Fitting a minibinder to a Crp/Fnr family regulator

How does a small helical protein cover a stretch of leucine, valine and phenylalanine while accommodating the polar groups scattered among them? That is the problem at this site on a Crp/Fnr family transcriptional regulator from a Candidatus Saccharibacteria bacterium. Every structure and outcome here comes from computer prediction, with nothing measured.

The target sequence: MTQQNVSKKIQNFYSKYGSKHYKKGDIIIHSDVDPAGVYLLIDGTVEQSDITPAGNRVTVNVYGPGAFFPMSWAINKTPNTYLFTATADVVLKCAHADEIIDFVFNNPDVMFDLLSRVYRGTDALLKRSVLTASGIAKHRVILELLIEAQRFGSPHYHGKTRINIRRHDLAARSGLARETISRELHKLEDAGMLELHKHNILLDTDALEQYLSKHT

The starting binder, 71 residues long: MSIGAYLLKQAEEILKGMQYIIERASDNGNKKVFELMLEIAKDVYENYSKDNPELRKLAKELIDVLEKKLS

Here is the predicted structure of the unmutated complex.
């Protein structure tokens, strides 16, 4: 079953629900509030975050078009604790939890696609947890660049990838000071692993992956 | 609580969701889903649960159930 067939099944299921629009910066689901249902992200990006006991905001996941959220709330039947914020202008559709669960359970190809997407997002979080424990700033920066490239990067010629992440976003996701981010980015540029431009970064993802693999 | 420990909360939620699915999904037509779940559970067990006994126990339980279903 192709990914296009799965995408068409999902679009057809959601076709009966109206579109909802949010502007960049809007809160879609407030912390500690259960949502009306499960959202399908049609266009834009959404950040799932939480507040640690120390008061720091931590990014848990970032969703792009085609993603469902919050699936853990719908499946596990646990109260929502996370904040979901539009990080671009967003178009969503919202399905009742019981209806989307029935749909997914009756369509193994959709369930497989959902699980694959959830696992890719969770794998990024798991890798962050290990690299945060190591304390090596360079490794944390490389990981965040690779995650951004994989999830939201635009292909550039000869295998390079363009990303648009800002330094303060890298800082928030890596747990590093902005000054540390700038220093490490310039070191990586000097090593030829990326090119810093005013509005984007061009990555040599093969070089970055090789470096991380050899040094972890 | 460390930031790393806080991020593992998502892994626990994924594994609990997998338990729910395994208990309710038909064995017919879900072999690929169960194979992916096994891959995930093994990855968490082997690579991410060393310092989290609750997560490690949950991952092990899933591996055992899934290996039985796929045998």
């Amino acid at each position: 079953m192709t990914q296009q067939n799965v995408s068409k099944k999902i679009q057809n299921f959601y076709s009966k629900y109206g579109s909802k629009h949010y502007k960049k910066g809007d809160i879609i689901i407030h912390s500690d509030v259960d949502p009306a249902g499960v959202y399908l992200l049609i266009d834009g990006t959404v950040e799932q975050s939480d507040i640690t006991p120390a008061g720091n905001r931590v990014t848990v996941n970032v969703y792009g078009p085609g993603a469902f959220f919050p699936m853990s709330w719908a499946i596990n039947k646990t109260p929502n604790t996370y904040l979901f914020t539009a990080t671009a202008d967003v178009v969503l559709k919202c399905a009742h939890a019981d209806e989307i669960i029935d749909f997914v359970f009756n369509n193994p190809d959709v369930m497989f696609d959902l699980l694959s997407r959830v696992y890719r997002g969770t794998d990024a979080l798991l890798k962050r947890s290990v690299l945060t424990a190591s304390g090596i700033a360079k490794h944390r920066v490389i990981l965040e660049l690779l995650i951004e490239a994989q999830r939201f990067g635009s292909p550039h010629y000869h295998g390079k990838t363009r990303i648009n992440i800002r330094r303060h976003d890298l800082a928030a996701r890596s747990g590093l000071a902005r000054e540390t981010i700038s220093r490490e980015l310039h070191k990586l540029e000097d090593a030829g692993m990326l090119e810093l431009h005013k509005h984007n970064i061009l990555l040599d993802t093969d070089a970055l992956e090789q470096y991380l693999s050899k040094h972890t | 609580m460390s930031i790393g420990a806080y991020l593992l909360k998502q892994a626990e939620e994924i594994l609990k969701g997998m338990q729910y699915i395994i208990e309710r999904a038909s064995d017919n037509g879900n072999k690929k889903v169960f194979e992916l779940m096994l891959e995930i559970a093994k990855d968490v067990y082997e690579n991410y649960s060393k310092d989290n006994p609750e997560l490690r126990k949950l991952a092990k339980e899933l591996i055992d159930v899934l290996e039985k279903k796929l045998s």

The binder presents its first and second helices to the target. Each round makes substitutions in the best binder so far, which we call the reference.

We begin with Gln10→His/Arg24→Ile. In the first helix, Gln10 lies against target Val60 and Leu125, and Arg24 against target Phe105. The variant ranks far lower. It has no reliable pose, so we cannot assign the loss to either substitution.

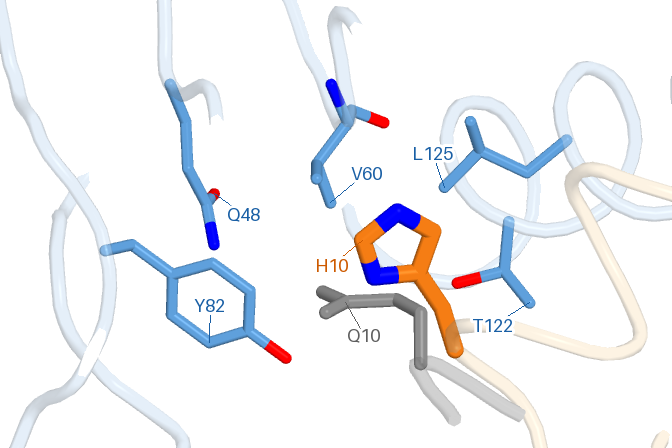
Gln10→His, laid onto the earlier pose near target Val60, Tyr82 and Leu125, with the old side chain gray, the new one orange and target residues blue. Dashes in these pictures mark polar contacts in a single prediction; the text follows the consensus of the predictions, so the two can differ.

Next comes Leu7→Ala, at a first-helix position touching target Val58, Leu125, Arg128 and Ser129. Predicted affinity is much higher, and this becomes the reference. Alanine meets target Leu125 and Leu126, while binder Ile3 reaches target Ser129. The smaller side chain probably lets the helix settle more comfortably.

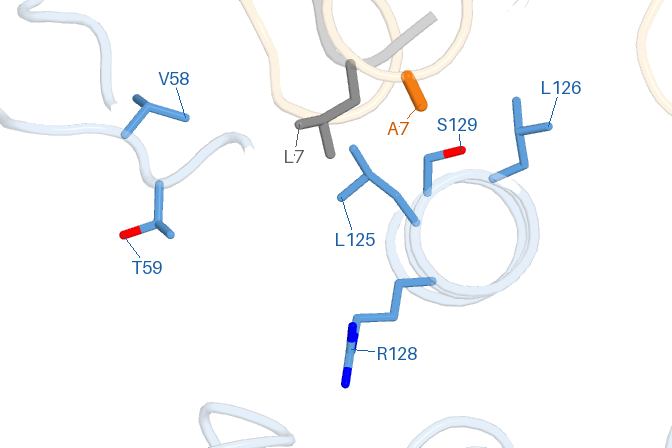
Leu7→Ala, with target Val58, Leu125, Leu126, Arg128 and Ser129.

Ile14→Asn changes a first-helix residue that rests on target Val118, Tyr119 and Thr122. The calculation disfavors it. Asparagine keeps Val118 and hydrogen-bonds to Thr122 but loses Tyr119, which suggests that the bond is poor payment for nonpolar contact.

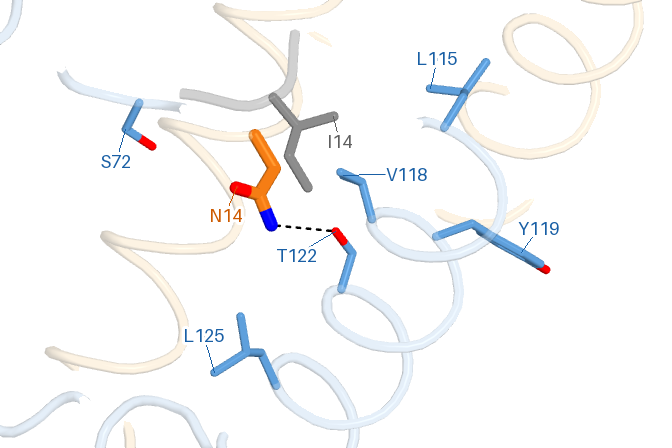
Ile14→Asn, with target Val118, Tyr119 and Thr122.

Leu8→Ala trims a neighbor of position 7 that only grazes target Leu126. The ranking is essentially unchanged, and the reference stays. Alanine makes no lasting contact, so this position seems peripheral to the interface.

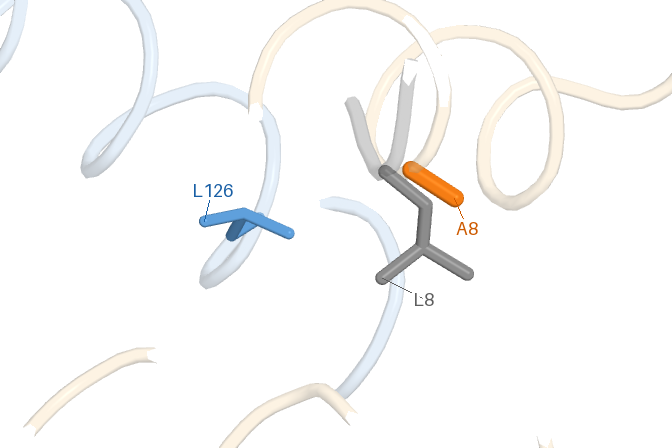
Leu8→Ala, with target Leu126.

Now take Ile14→Arg/Ala25→Val. Ile14 again starts against target Val118, Tyr119 and Thr122, while Ala25, in the loop between the helices, touches target Phe105. The pair scores below the reference. Valine keeps Phe105, but arginine, like asparagine, hydrogen-bonds to Thr122 and gives up Tyr119. That resemblance points toward position 14, without isolating it.

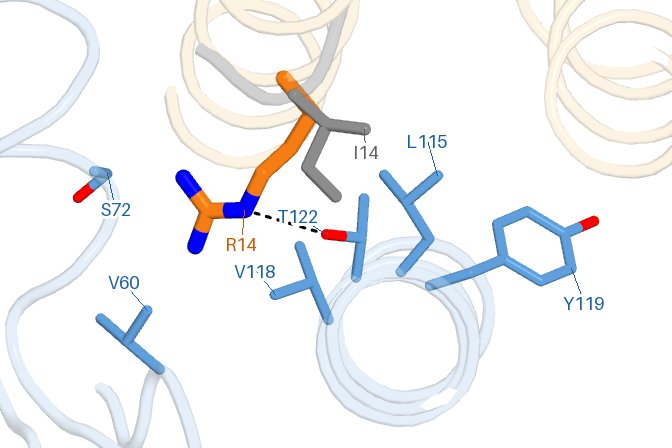
Ile14→Arg, with target Val118, Tyr119 and Thr122.

In the second helix, Leu36→Asp replaces a side chain nestled against target Phe112, Leu115 and Ser116. This underperforms badly in silico, and no dependable pose emerges. Burying a carboxylate on so nonpolar a patch would strip away its water with little in return, a likely explanation.

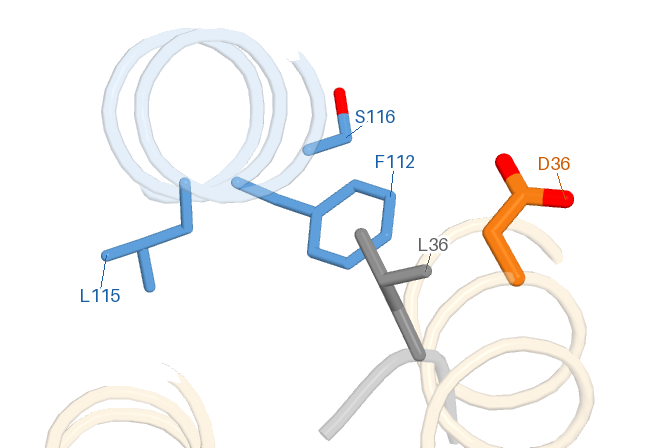
Leu36→Asp, with target Phe112, Leu115 and Ser116.

Ala25→Pro returns to the loop residue beside target Phe105. Predicted affinity is much lower. Proline has no persistent contact with the target, and binder Ile3 loses target Ser129. Proline restricts the backbone and lacks an amide hydrogen, so it may distort the turn out of the first helix.

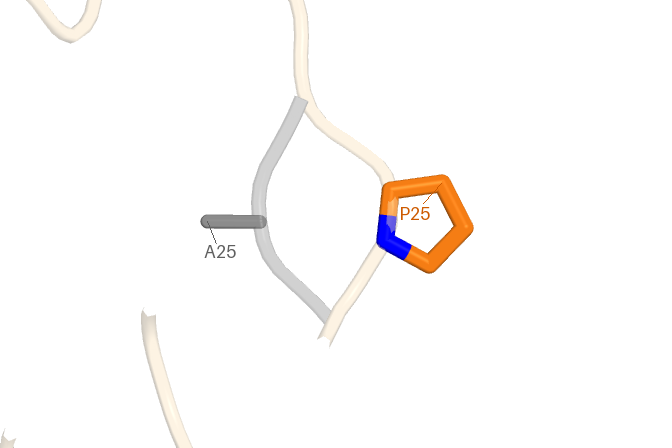
Ala25→Pro, with the old binder laid onto the new pose and no target residue near enough to draw.

Val44→Ile adds a carbon to a second-helix residue touching target Tyr119. It ranks higher and is carried forward with Ala7. Curiously, isoleucine holds no stable contact with the target. Elsewhere, binder Gln10 gains a hydrogen bond to target Tyr82, but that bond also appears in the neutral Leu8→Ala round, so the contacts do not explain the gain.

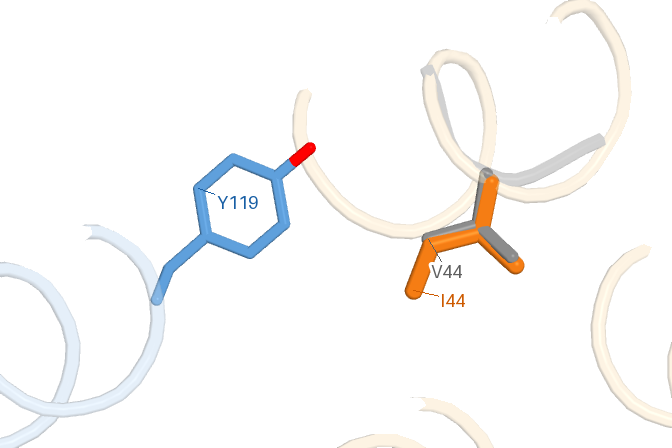
Val44→Ile, with target Tyr119.

With Ile3→Val/Lys16→Arg we are back on the first helix, where Ile3 meets target Leu125 and Ser129, and Lys16 brushes target Asn76. The variant scores level with the reference and is set aside. Valine keeps Leu125 alone, and arginine remains marginal. Both substitutions preserve the side chain's character, which may be why little changes.

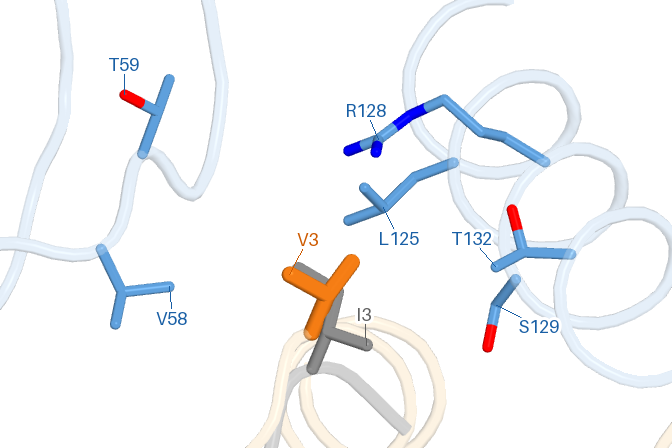
Ile3→Val, with target Leu125 and Ser129.

Ala7→Leu restores the original residue, now alongside binder Ile44, where alanine sits against target Leu125 and Leu126. It is strongly disfavored by the calculation. Leucine regains Arg128 and Ser129 but loses Leu126, and binder Ile3 and Tyr6 both shed contacts. The comparison now agrees in both directions, suggesting that leucine's bulk displaces its neighbors from the target.

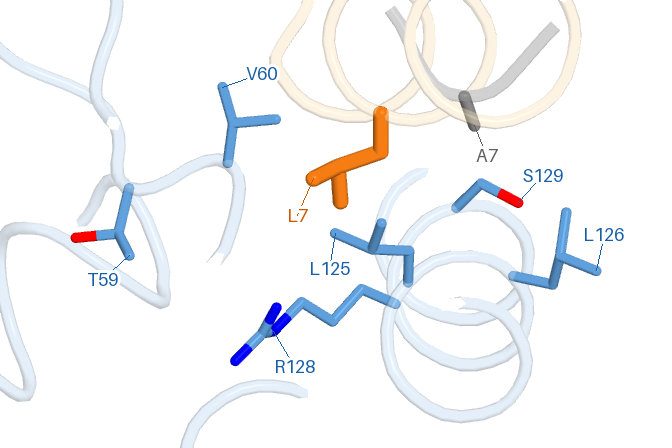
Ala7→Leu, with target Leu125, Leu126, Arg128 and Ser129.

Met18→Phe/Val33→Phe puts an aromatic ring on each helix. Met18 touches target Leu115, and Val33 fits against target Pro108, Met111 and Phe112. The result scores far below the reference, with no trustworthy pose. Crowding is plausible, though either ring or both could be responsible.

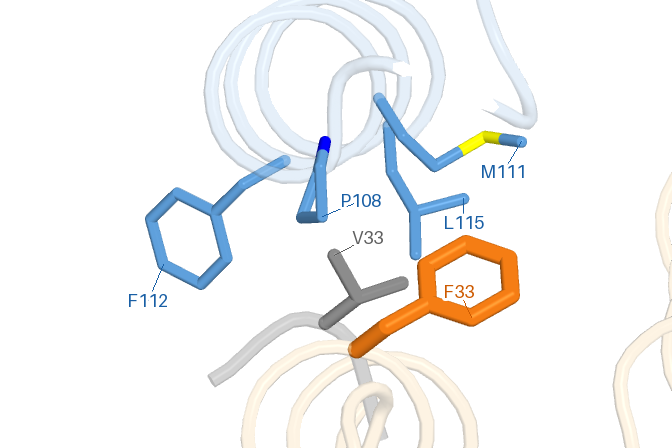
Val33→Phe, with target Pro108, Met111 and Phe112.

Consider Ala11→Lys/Gly17→Thr, both in the first helix. Ala11 just skims target Thr122, and Gly17 makes a backbone hydrogen bond with target Asn76. Predicted affinity is far lower. Yet lysine reaches target Leu126, hydrogen-bonds to Thr122 and forms a salt bridge with Asp123, while threonine adds contact with target Ile75 and another bond to Asn76. These contacts do not account for the loss; perhaps one or both positions need to stay small.

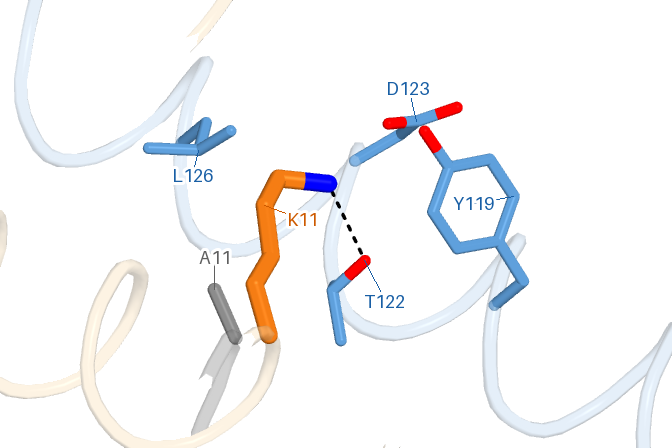
Ala11→Lys, with target Thr122, Asp123 and Leu126.

Met18→Tyr changes only the methionine resting on target Leu115. It underperforms the reference in silico. Tyrosine still touches Leu115, but binder Gln10 loses its bond to target Tyr82, and binder Asp43 its packing against target Tyr119. A rigid ring may fit less easily than a flexible chain, as the earlier phenylalanine variant also hints.

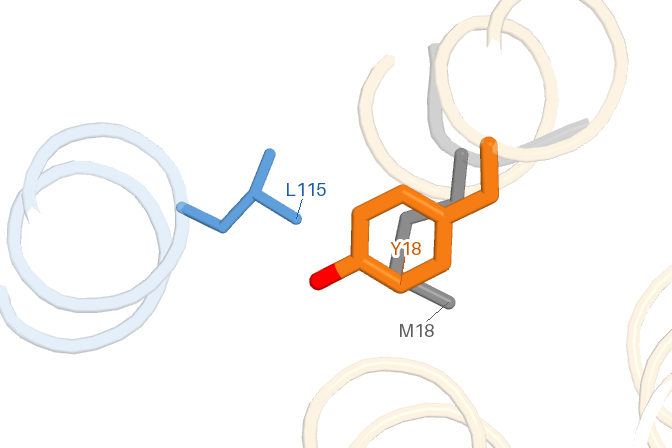
Met18→Tyr, with target Leu115.

Then we have Tyr6→Phe/Ile40→Val. Tyr6 hydrogen-bonds to target Asp50 and also lies against target Val58, Val60 and Tyr82; Ile40, on the second helix, spans target Leu115 and Tyr119. The pair ranks lower. Phenylalanine cannot make the hydrogen bond and shifts from Val60 and Tyr82 toward target Thr52, while valine no longer reaches Leu115. Either loss could matter.

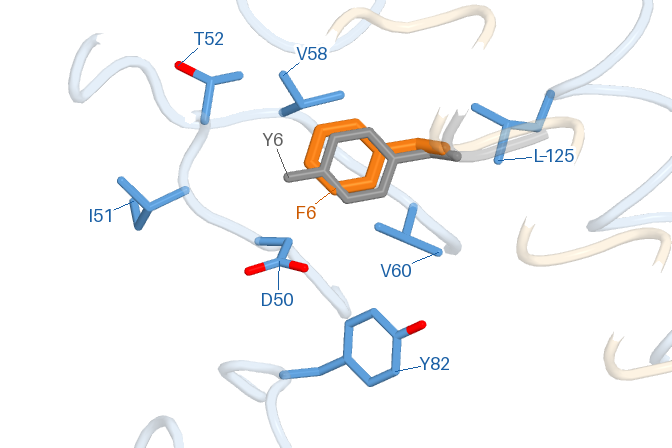
Tyr6→Phe, with target Asp50, Thr52, Val58, Val60 and Tyr82.

Tyr48→Ser removes a ring that the second helix lays against target Leu126. Predicted affinity is lower. Serine makes no sustained contact, and binder Ala7 loses Leu126 too, so the ring probably helps cover that leucine and steady this end of the interface.

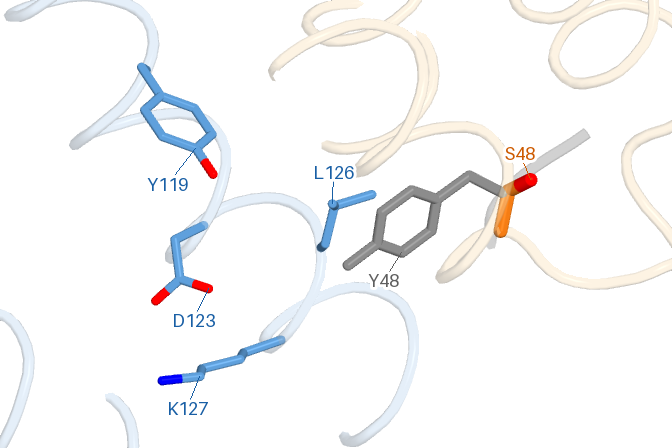
Tyr48→Ser, with target Leu126 and Lys127.

Gln10→Tyr replaces a residue that touches target Val60 and Leu125 and hydrogen-bonds to target Tyr82. The calculation is about indifferent, so glutamine stays. Tyrosine keeps Val60 and Leu125, adds target Gln48 and bonds to target Asn61. Binder Lys9 gains a salt bridge with target Asp50 as binder Tyr6 loses its bond there. The exchanges appear to cancel.

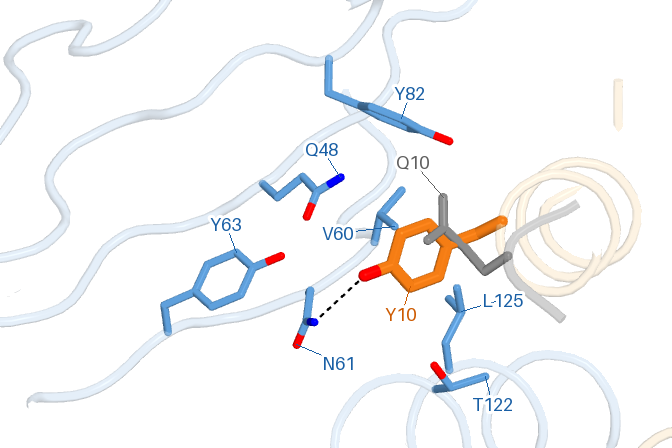
Gln10→Tyr, with target Gln48, Val60, Asn61, Tyr82 and Leu125.

Ile14→Lys revisits the isoleucine, which in this reference contacts target Leu115, Val118 and Tyr119. The variant scores below the reference. Lysine touches Val118 and Thr122 but leaves Leu115 and Tyr119, and binder Gly17 loses its bond to target Asn76. Every polar replacement here has fared worse, consistent with a need for a nonpolar side chain.

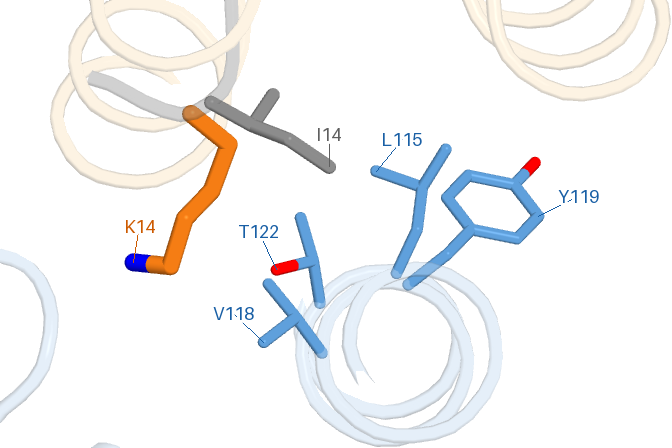
Ile14→Lys, with target Leu115, Val118, Tyr119 and Thr122.

Tyr20→Lys/Ala25→Ile acts where the first helix runs into the loop. Tyr20 lies against target Ile75 and Phe105, while Ala25 now only glances off Phe105. The pair outperforms the reference in silico and replaces it. Lysine lies along Ile75 and target Asn76, and isoleucine makes firmer contact with Phe105. Isoleucine may take over the surface that tyrosine vacates, but neither substitution is tested alone.

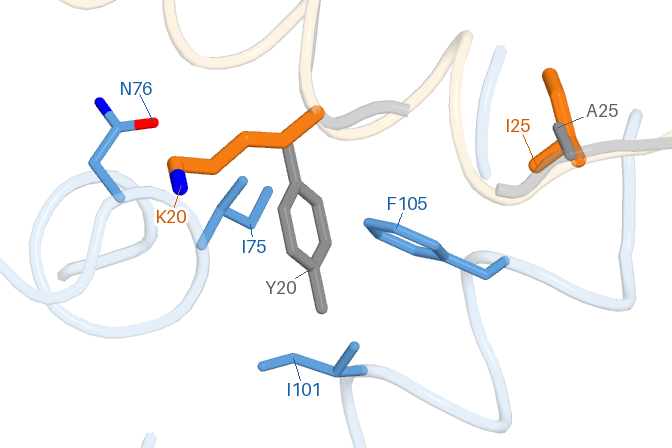
Tyr20→Lys/Ala25→Ile, with target Ile75, Asn76 and Phe105.

The best design overall therefore carries Leu7→Ala/Tyr20→Lys/Ala25→Ile/Val44→Ile. It ranks far higher than the start, and its interface is predicted with confidence.

Its sequence: MSIGAYALKQAEEILKGMQKIIERISDNGNKKVFELMLEIAKDIYENYSKDNPELRKLAKELIDVLEKKLS

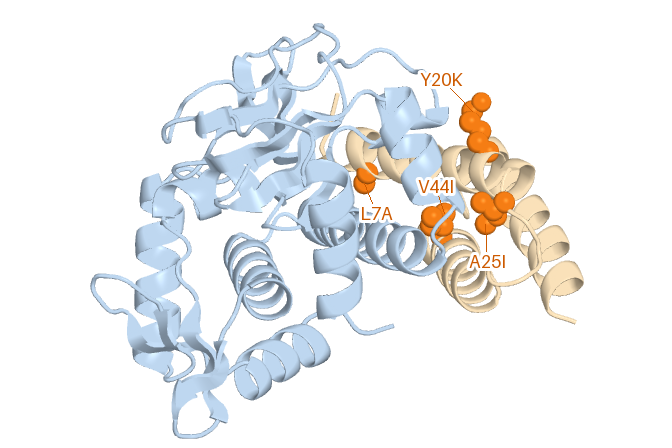
The final complex, with the target pale blue, the binder pale orange and side chains that differ from the start as orange spheres.

So what does this target want? The predictions favor nonpolar coverage by side chains of fitting size: a small alanine at binder position 7 against target Leu125 and Leu126, isoleucine at 14 against target Val118, leucine at 36 against target Phe112 and Leu115, and tyrosine at 48 over target Leu126. They prefer methionine to tyrosine at 18, and isoleucine to valine at 44 for reasons that remain unclear. With evidence only from paired substitutions, they favor lysine at 20 with isoleucine at 25 near target Ile75 and Phe105, and keeping binder Tyr6, Ala11, Gly17, Val33 and Ile40. Binder position 10 accepts glutamine or tyrosine, and position 8 can be trimmed.

The predictions disfavor leucine at binder position 7, polar or charged residues at 14, aspartate at 36, proline at 25 and serine at 48. An added hydrogen bond or salt bridge does not by itself raise predicted affinity here; the calculation seems to care more about how well the helices sit against the nonpolar surface.